The target is a bacterial acylphosphatase: MTMQDHAAAATITVRGRVQGVGYRMFALRTARELGLVGTVRNEPDGRTVTIEVEGDRAAIETFAARCAQGPPRAHVEDCRIEWRTPTGQYRDFRIEV

The starting binder is a nanobody (VHH): QVQLVETGGGLVQPGGSLRLSCTASGFTISDYFMNWVRQAPGKGLEWLSSINEKIKLTLYADSVKGRFTISRDNAKNTLYLQMNSLQPDDTAVYFCAKSSGDFPSSGMDYWGQGTQVTVSS

Here is the predicted structure of the unmutated complex.
């Protein structure tokens, strides 16, 4: 059995003043602290950060709560978590350009 | 005295929509994770969605994402579940519940009586 039988996954969509405020580095550091893999990216609208995350469900819940708070310069208006089936495609957590 | 009262259930055709309401008394819903949970005939409880306005967090189960929307009206101390694109598999008793801790996984300490939703042609 692979680790994927027990892992969880989510897409986290964060809206607000969340680009240009160190958000993606905050997400990277936080995901690594929690043992999570996936990606974070700025969306072209200037107001949205999208995170794909896989790992332990409790860790993803903790990660999402921290994402809802964001780094000091951010102002998060909404943080939406949509659980999904893990893909198993990530080996680490990375910022997408 | 904490109370949660669901309304808005009923019979609806496949593809239809309903909005469920849950009015709370005895506490302020915006301070807690509030949840929608359903129980289909002969099945266990299925968590659907949660919201905590204080921390700006909403969560959805995979089974209902894109079709159901959780929201609230603080002035009325009322939680909502907008259900679109309903299918027969959505037939269940729908409950609102207050989480006891920081996340729905911490358990739920107060429940409403439930409201029946039936999706049938």
């Amino acid at each position: 059995m692979t680790m994927q039988d027990h892992a969880a996954a989510a897409t986290i969509t964060v809206r607000g003043r969340v680009q240009g405020v160190g958000y993606r580095m905050f997400a990277l550091r936080t995901a690594r602290e929690l043992g999570l893999v996936g990606t974070v990216r700025n969306e072209p609208d200037g107001r949205t950060v999208t995170i794909e995350v896989e790992g332990d469900r409790a860790a993803i819940e903790t990660f999402a709560a921290r994402c809802a708070q964001g780094p000091p310069r951010a102002h998060v208006e909404d943080c939406r978590i949509e659980w999904r089936t893990p893909t198993g495609q990530y080996r680490d957590f990375r910022i997408e350009v | 005295q904490v109370q949660l009262v669901e309304t808005g259930g009923g019979l609806v055709q496949p593809g239809g929509s309903l909005r469920l309401s849950c009015t709370a008394s005895g506490f302020t819903i915006s301070d807690y994770f509030m949840n929608w949970v359903r129980q289909a005939p002969g099945k266990g409880l299925e968590w659907l969605s949660s919201i905590n306005e204080k921390i700006k967090l909403t969560l959805y189960a995979d089974s209902v994402k894109g079709r159901f929307t959780i929201s609230r009206d603080n002035a009325k101390n009322t939680l909502y579940l907008q259900m679109n694109s309903l299918q027969p598999d959505d037939t269940a008793v729908y409950f609102c519940a207050k989480s006891s801790g920081d996340f729905p996984s911490s358990g739920m300490d107060y429940w409403g009586q439930g409201t029946q939703v039936t999706v049938s042609s």

The site comprises a target helix bearing E61 and A65 and a neighbouring strand that includes E77 to W83. Binder residues K56, T58 and Y60, running from CDR2 into the framework, pair with this strand through backbone hydrogen bonds, while CDR3 meets the helix. Numbering is sequential along each chain and follows no antibody convention. All structures and effects on binding described here are computed predictions, not measurements.

The T58R mutant is predicted to perform about on par with the starting design. Both residues hydrogen-bond through their backbone to target C79 and I81. Arginine adds a salt bridge to target D78, but also brings its positive charge close to target R80, and the attraction and repulsion may roughly cancel. The starting design is retained.

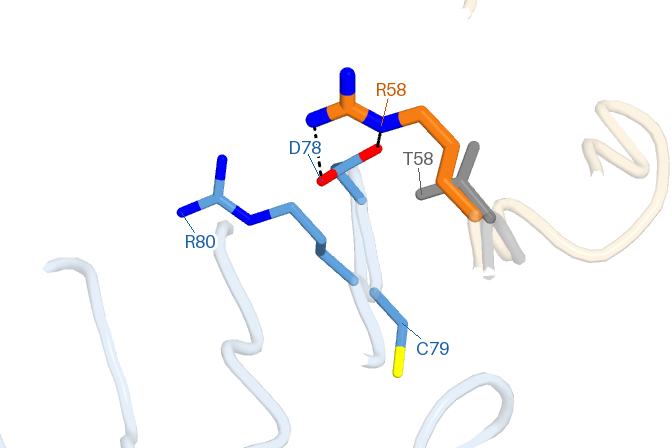
T58R beside target D78, C79 and R80, with the old side chain in gray, the new one in orange and target residues in blue. Each close-up shows one of several predicted models, with close polar atoms joined by dashes; the description keeps to bonds found in a majority of the models.

With F103T in CDR3, predicted binding goes up. Phenylalanine lies against target E61 and A65, whereas threonine makes no lasting contact, and the binder's adjacent P104 now settles against E61. Removing a bulky ring may let the loop sit more comfortably on the helix, a reminder that a residue in contact is not necessarily helping. This mutant becomes the best design so far.

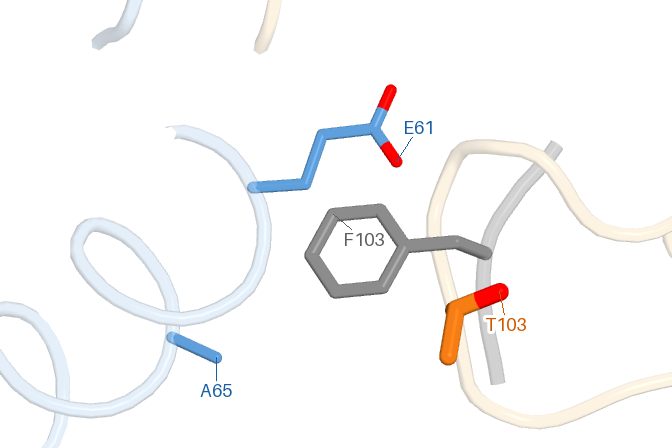
F103T with target E61 and A65.

Between the best design so far and its T58W mutant, the better predicted binder is the existing design. Tryptophan preserves the backbone bonds to target C79 and I81 and rests against D78, but binder K56 loses its contact with target E77. A large aromatic group is probably a poor partner for this charged stretch of strand.

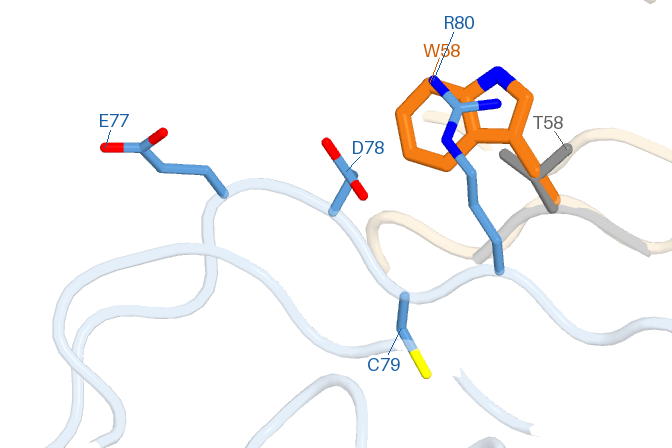
T58W alongside target E77, D78, C79 and R80.

When P104H/S105N is put into the binder, predicted affinity falls sharply. Before the change, proline leans on target E61 and serine hydrogen-bonds to it; afterwards, the binder cannot be placed with confidence. Losing the proline may loosen the loop, and asparagine may not reproduce the geometry of serine's bond, but the two effects cannot be separated.

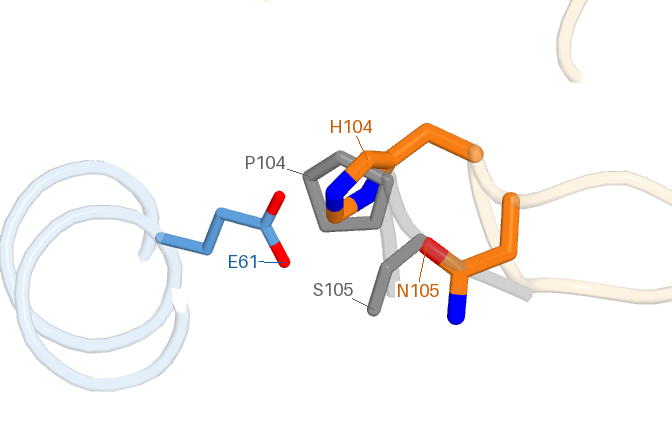
P104H/S105N next to target E61.

The I55W mutant is predicted to perform far worse than the best design so far. Isoleucine at this CDR2 position only grazes target A68, yet with tryptophan no reliable binding arrangement emerges. So slight a contact hardly explains the loss. There may simply be too little room for an indole ring where the loop approaches the helix.

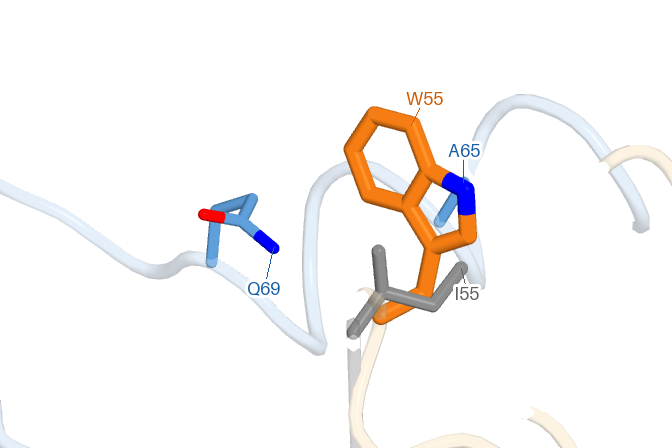
I55W near target A65 and Q69.

With K56I/S105H, modelled binding goes down steeply. K56 normally lies along target E77 and pairs its backbone with C79, while S105 bonds to target E61. The mutant has no dependable pose in which to follow those contacts. It alters the binder at both the strand and the helix, and either replacement could be responsible.

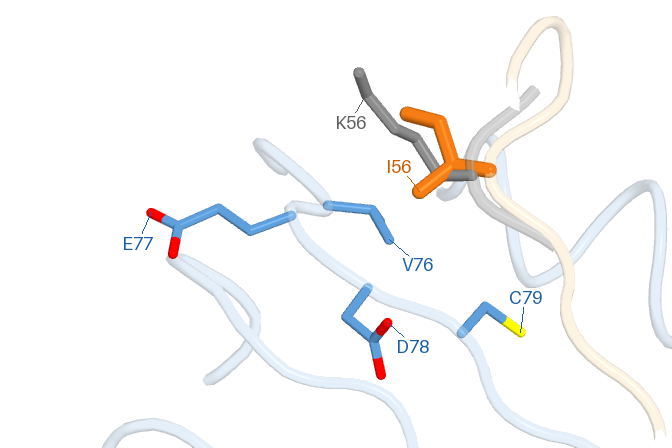
The K56I replacement with target V76, E77, D78 and C79.

Of the best design so far and the L57W/L59M mutant, the former is by far the better predicted binder. Its CDR2 leucines cover a nonpolar patch between helix and strand, L57 touching target A64, C79 and I81, and L59 touching I81. The mutant's placement is uncertain. Since both new residues are also hydrophobic, shape is the likelier problem, though neither can be blamed individually.

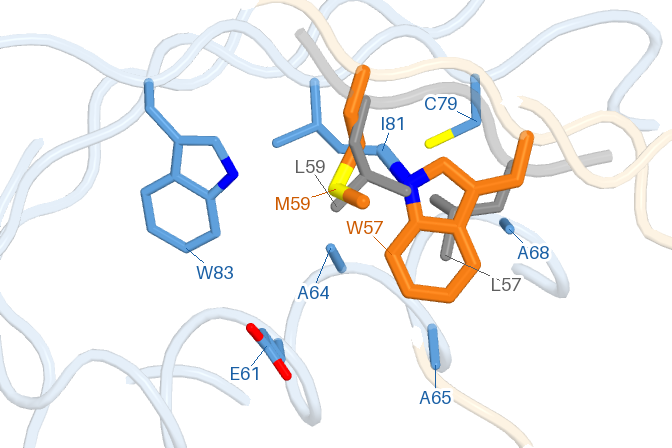
L57W/L59M among target E61, A64, A65, A68, C79, I81 and W83.

When I55L/T58R is introduced, computed affinity rises. Leucine, like isoleucine, just brushes target A68. Arginine keeps the backbone pairing and again forms a salt bridge to target D78 near the like charge of R80, while binder L57 loses contact with target I81. T58R alone made little difference, but that was with F103 still present, so the gain could come from L55, from R58 in its new setting, or from both. The two replacements join F103T in the best design so far.

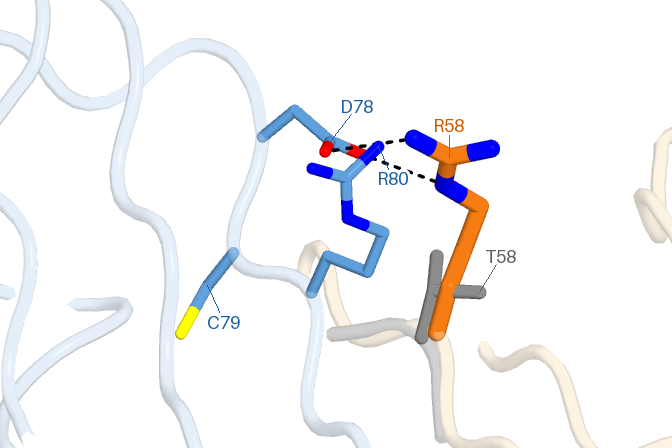
The T58R replacement with target D78, C79 and R80.

The K56H/L59I mutant is expected to perform worse than this new best design. Histidine retains the backbone bond to target C79, adds hydrogen bonds to the backbone of V76 and E77, and lies against V76, E77 and D78. At position 59, leucine now reaches both target I81 and W83, but isoleucine reaches only I81, which binder L57 also touches again. Losing the W83 contact or the lysine's charge may outweigh everything histidine adds.

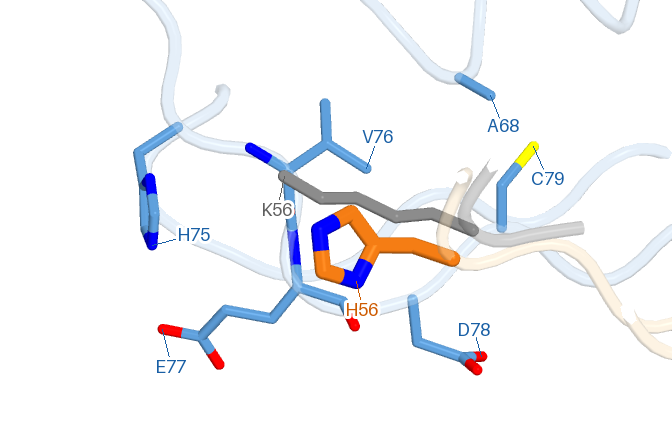
The K56H replacement with target A68 and H75 through C79.

With S105L alone, predicted binding drops a long way. Serine's hydroxyl donates a hydrogen bond to target E61; leucine has no such group and finds no stable contact with the target. This single replacement suggests that a small polar link between CDR3 and the helix contributes a good deal to the interface.

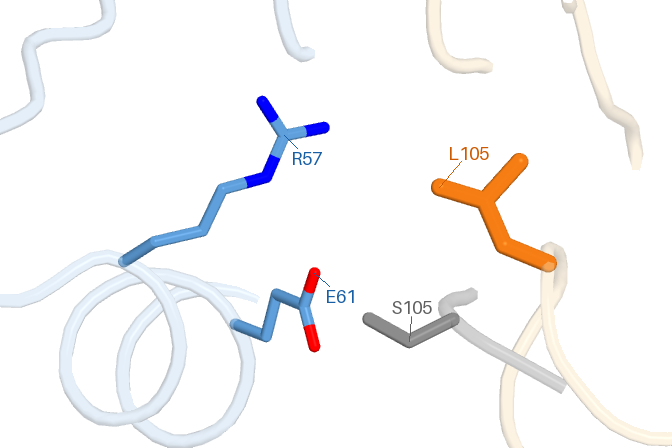
S105L near target R57 and E61.

Between the best design so far and the L57N mutant, the prediction strongly favors the existing design. In it, leucine nestles against target A68 and C79, whereas the asparagine mutant yields no trustworthy model of the complex. The side chains are broadly similar in shape, which points to polarity: an amide would give up its bonds to water and find little compensation on this nonpolar surface.

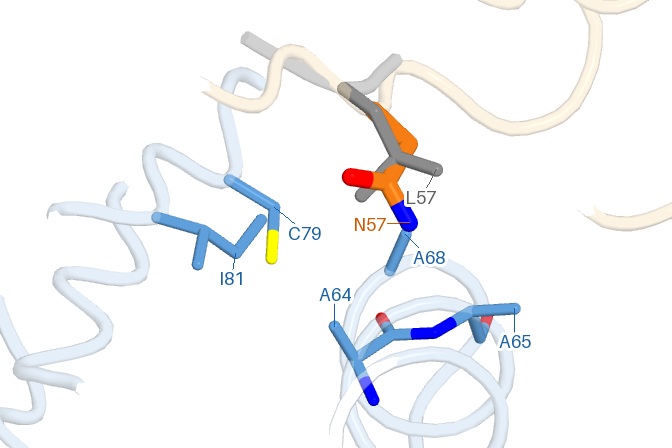
L57N with target A64, A65, A68, C79 and I81.

When L55Y is put into the binder, modelled affinity falls markedly. Leucine's glancing contact with target A68 gives way to a complex whose geometry is uncertain. Tyrosine thus behaves as tryptophan does at this position, strengthening the inference that an aliphatic side chain fits here and a large aromatic one does not.

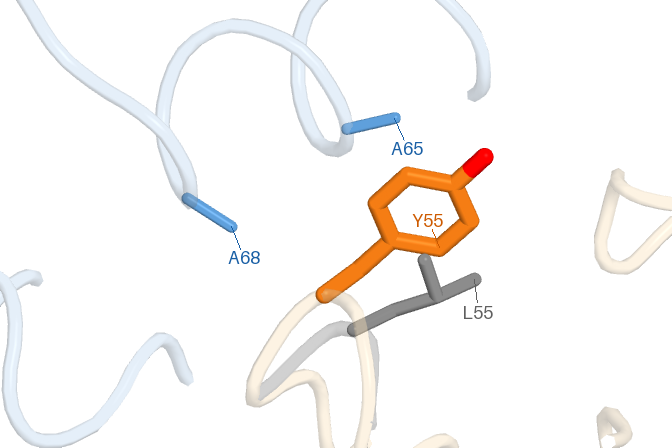
L55Y beside target A65 and A68.

The S105Y mutant is predicted to perform worse than the best design so far. Tyrosine keeps a hydrogen bond to target E61, rests against that residue and gains a bond to target R57. The retained hydroxyl may be why the loss is milder than with leucine. The contacts do not explain why serine is still preferred, although accommodating the ring could carry a cost.

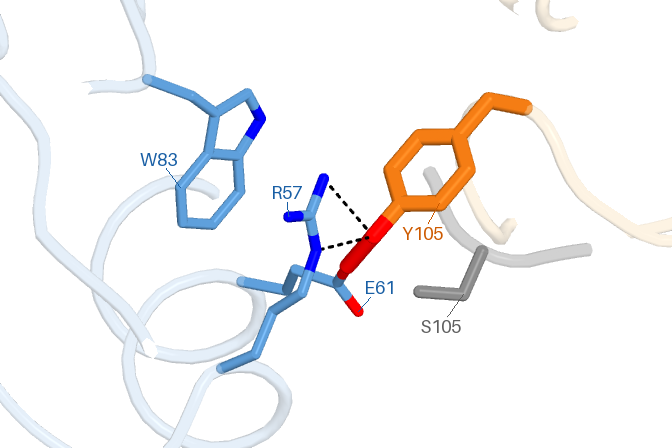
S105Y with target R57, E61 and W83, the old binder superimposed on the new pose.

With L59Y, predicted binding goes up substantially. Tyrosine has the same partners as leucine, target I81 and W83, and nearby binder L57 gains a contact with target A65. A broad, flat ring plausibly covers the isoleucine and tryptophan more fully, and may help seat CDR2 against the helix. Y59 is carried forward with L55, R58 and T103.

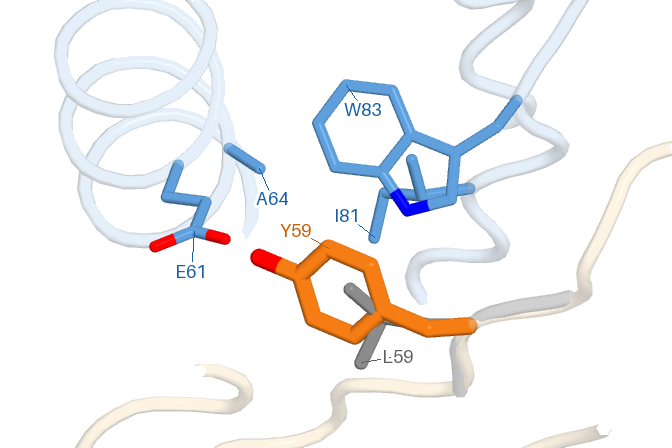
L59Y with target E61, A64, I81 and W83.

Of this design and its Y59I mutant, the tyrosine version is much the better predicted binder. Isoleucine still touches target I81 and W83, but the surroundings shift: binder L57 leaves target A64 and A65 for I81, and binder P104 parts from target E61. The shape of residue 59 thus seems to influence how well other residues reach the helix, something hydrophobicity alone does not secure.

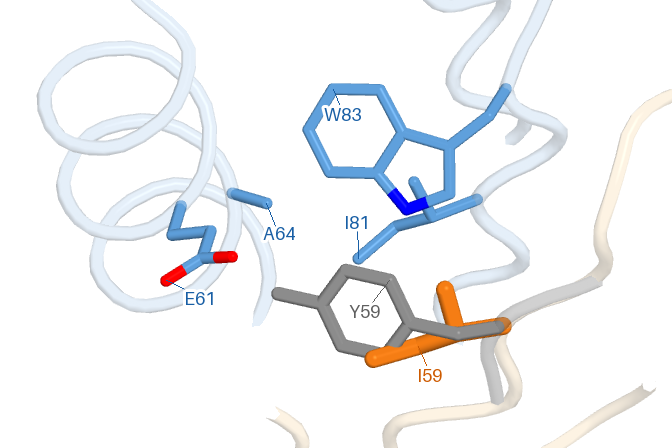
Y59I with target E61, A64, I81 and W83.

When K56N is introduced, computed affinity falls. Asparagine preserves both the contact with target E77 and the backbone bond to C79, so the contacts offer no explanation. One possibility is that lysine's positive charge is useful near the target's acidic E77 and D78, even without a salt bridge.

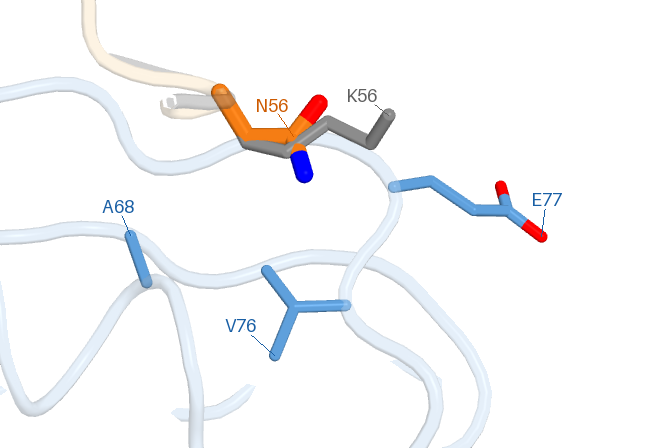
K56N near target A68, V76 and E77.

The K56G mutant is predicted to perform far worse than the best design so far. Its backbone still bonds to target C79, but no side chain remains to lie along E77. Glycine also makes the chain more flexible, which may raise the cost of strand pairing. Together these differences could explain a heavier loss than with asparagine.

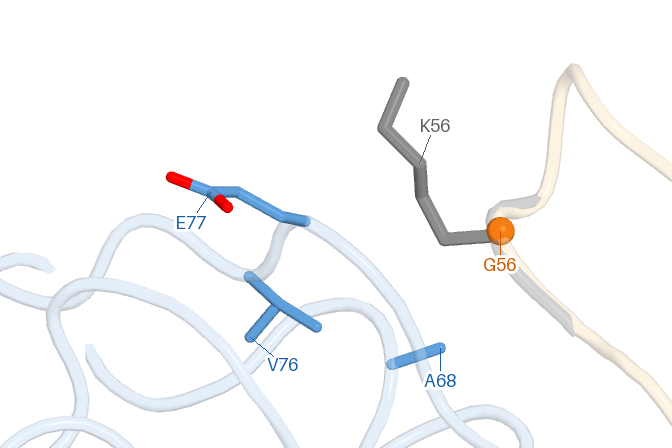
K56G near target A68, V76 and E77.

The best design overall carries I55L/T58R/L59Y/F103T. Its interface is modelled with confidence, and it is predicted to bind far better than the starting nanobody.

Its sequence is: QVQLVETGGGLVQPGGSLRLSCTASGFTISDYFMNWVRQAPGKGLEWLSSINEKLKLRYYADSVKGRFTISRDNAKNTLYLQMNSLQPDDTAVYFCAKSSGDTPSSGMDYWGQGTQVTVSS

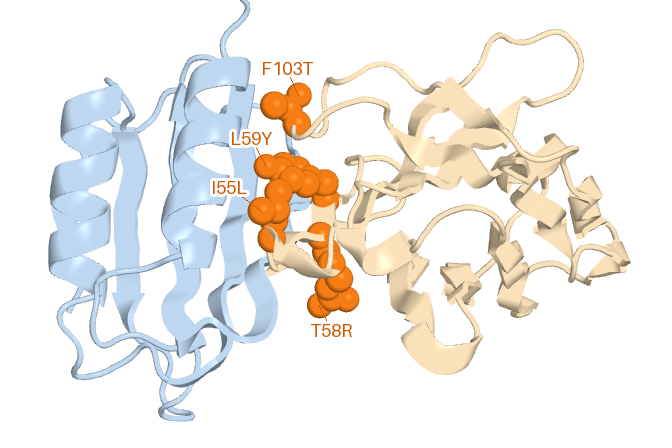
The final complex, with the target in pale blue, the binder in pale orange and the side chains that differ from the start as orange spheres.

Against this target, the predictions favor a binder that pairs with the exposed strand and covers the nonpolar patch beside it. Binder positions 56, 58 and 60 supply the backbone bonds to target C79, I81 and W83. Framework side chains extend the interface, with W47 against target W83, Y60 against R80 and E82, D62 against R84 and K65 against E82. Within CDR2, the preferred residues are tyrosine at 59, over target I81 and W83; leucine at 57, against target C79 and the helix alanines; and lysine at 56, along target E77. Arginine at 58 bridges to target D78, though a predicted benefit appears only together with leucine at 55, in a binder already carrying T103. In CDR3, the predictions favor threonine over phenylalanine at 103, with P104 and the small hydroxyl of S105 engaging target E61.

The replacements to avoid are large aromatics at 55, tryptophan at 58, asparagine or glycine at 56, a polar amide at 57, isoleucine at 59, and leucine or tyrosine at 105. Extra contacts do not reliably improve predicted binding here. The favored side chains appear to be those that suit their own partners while leaving their neighbours well placed on both strand and helix.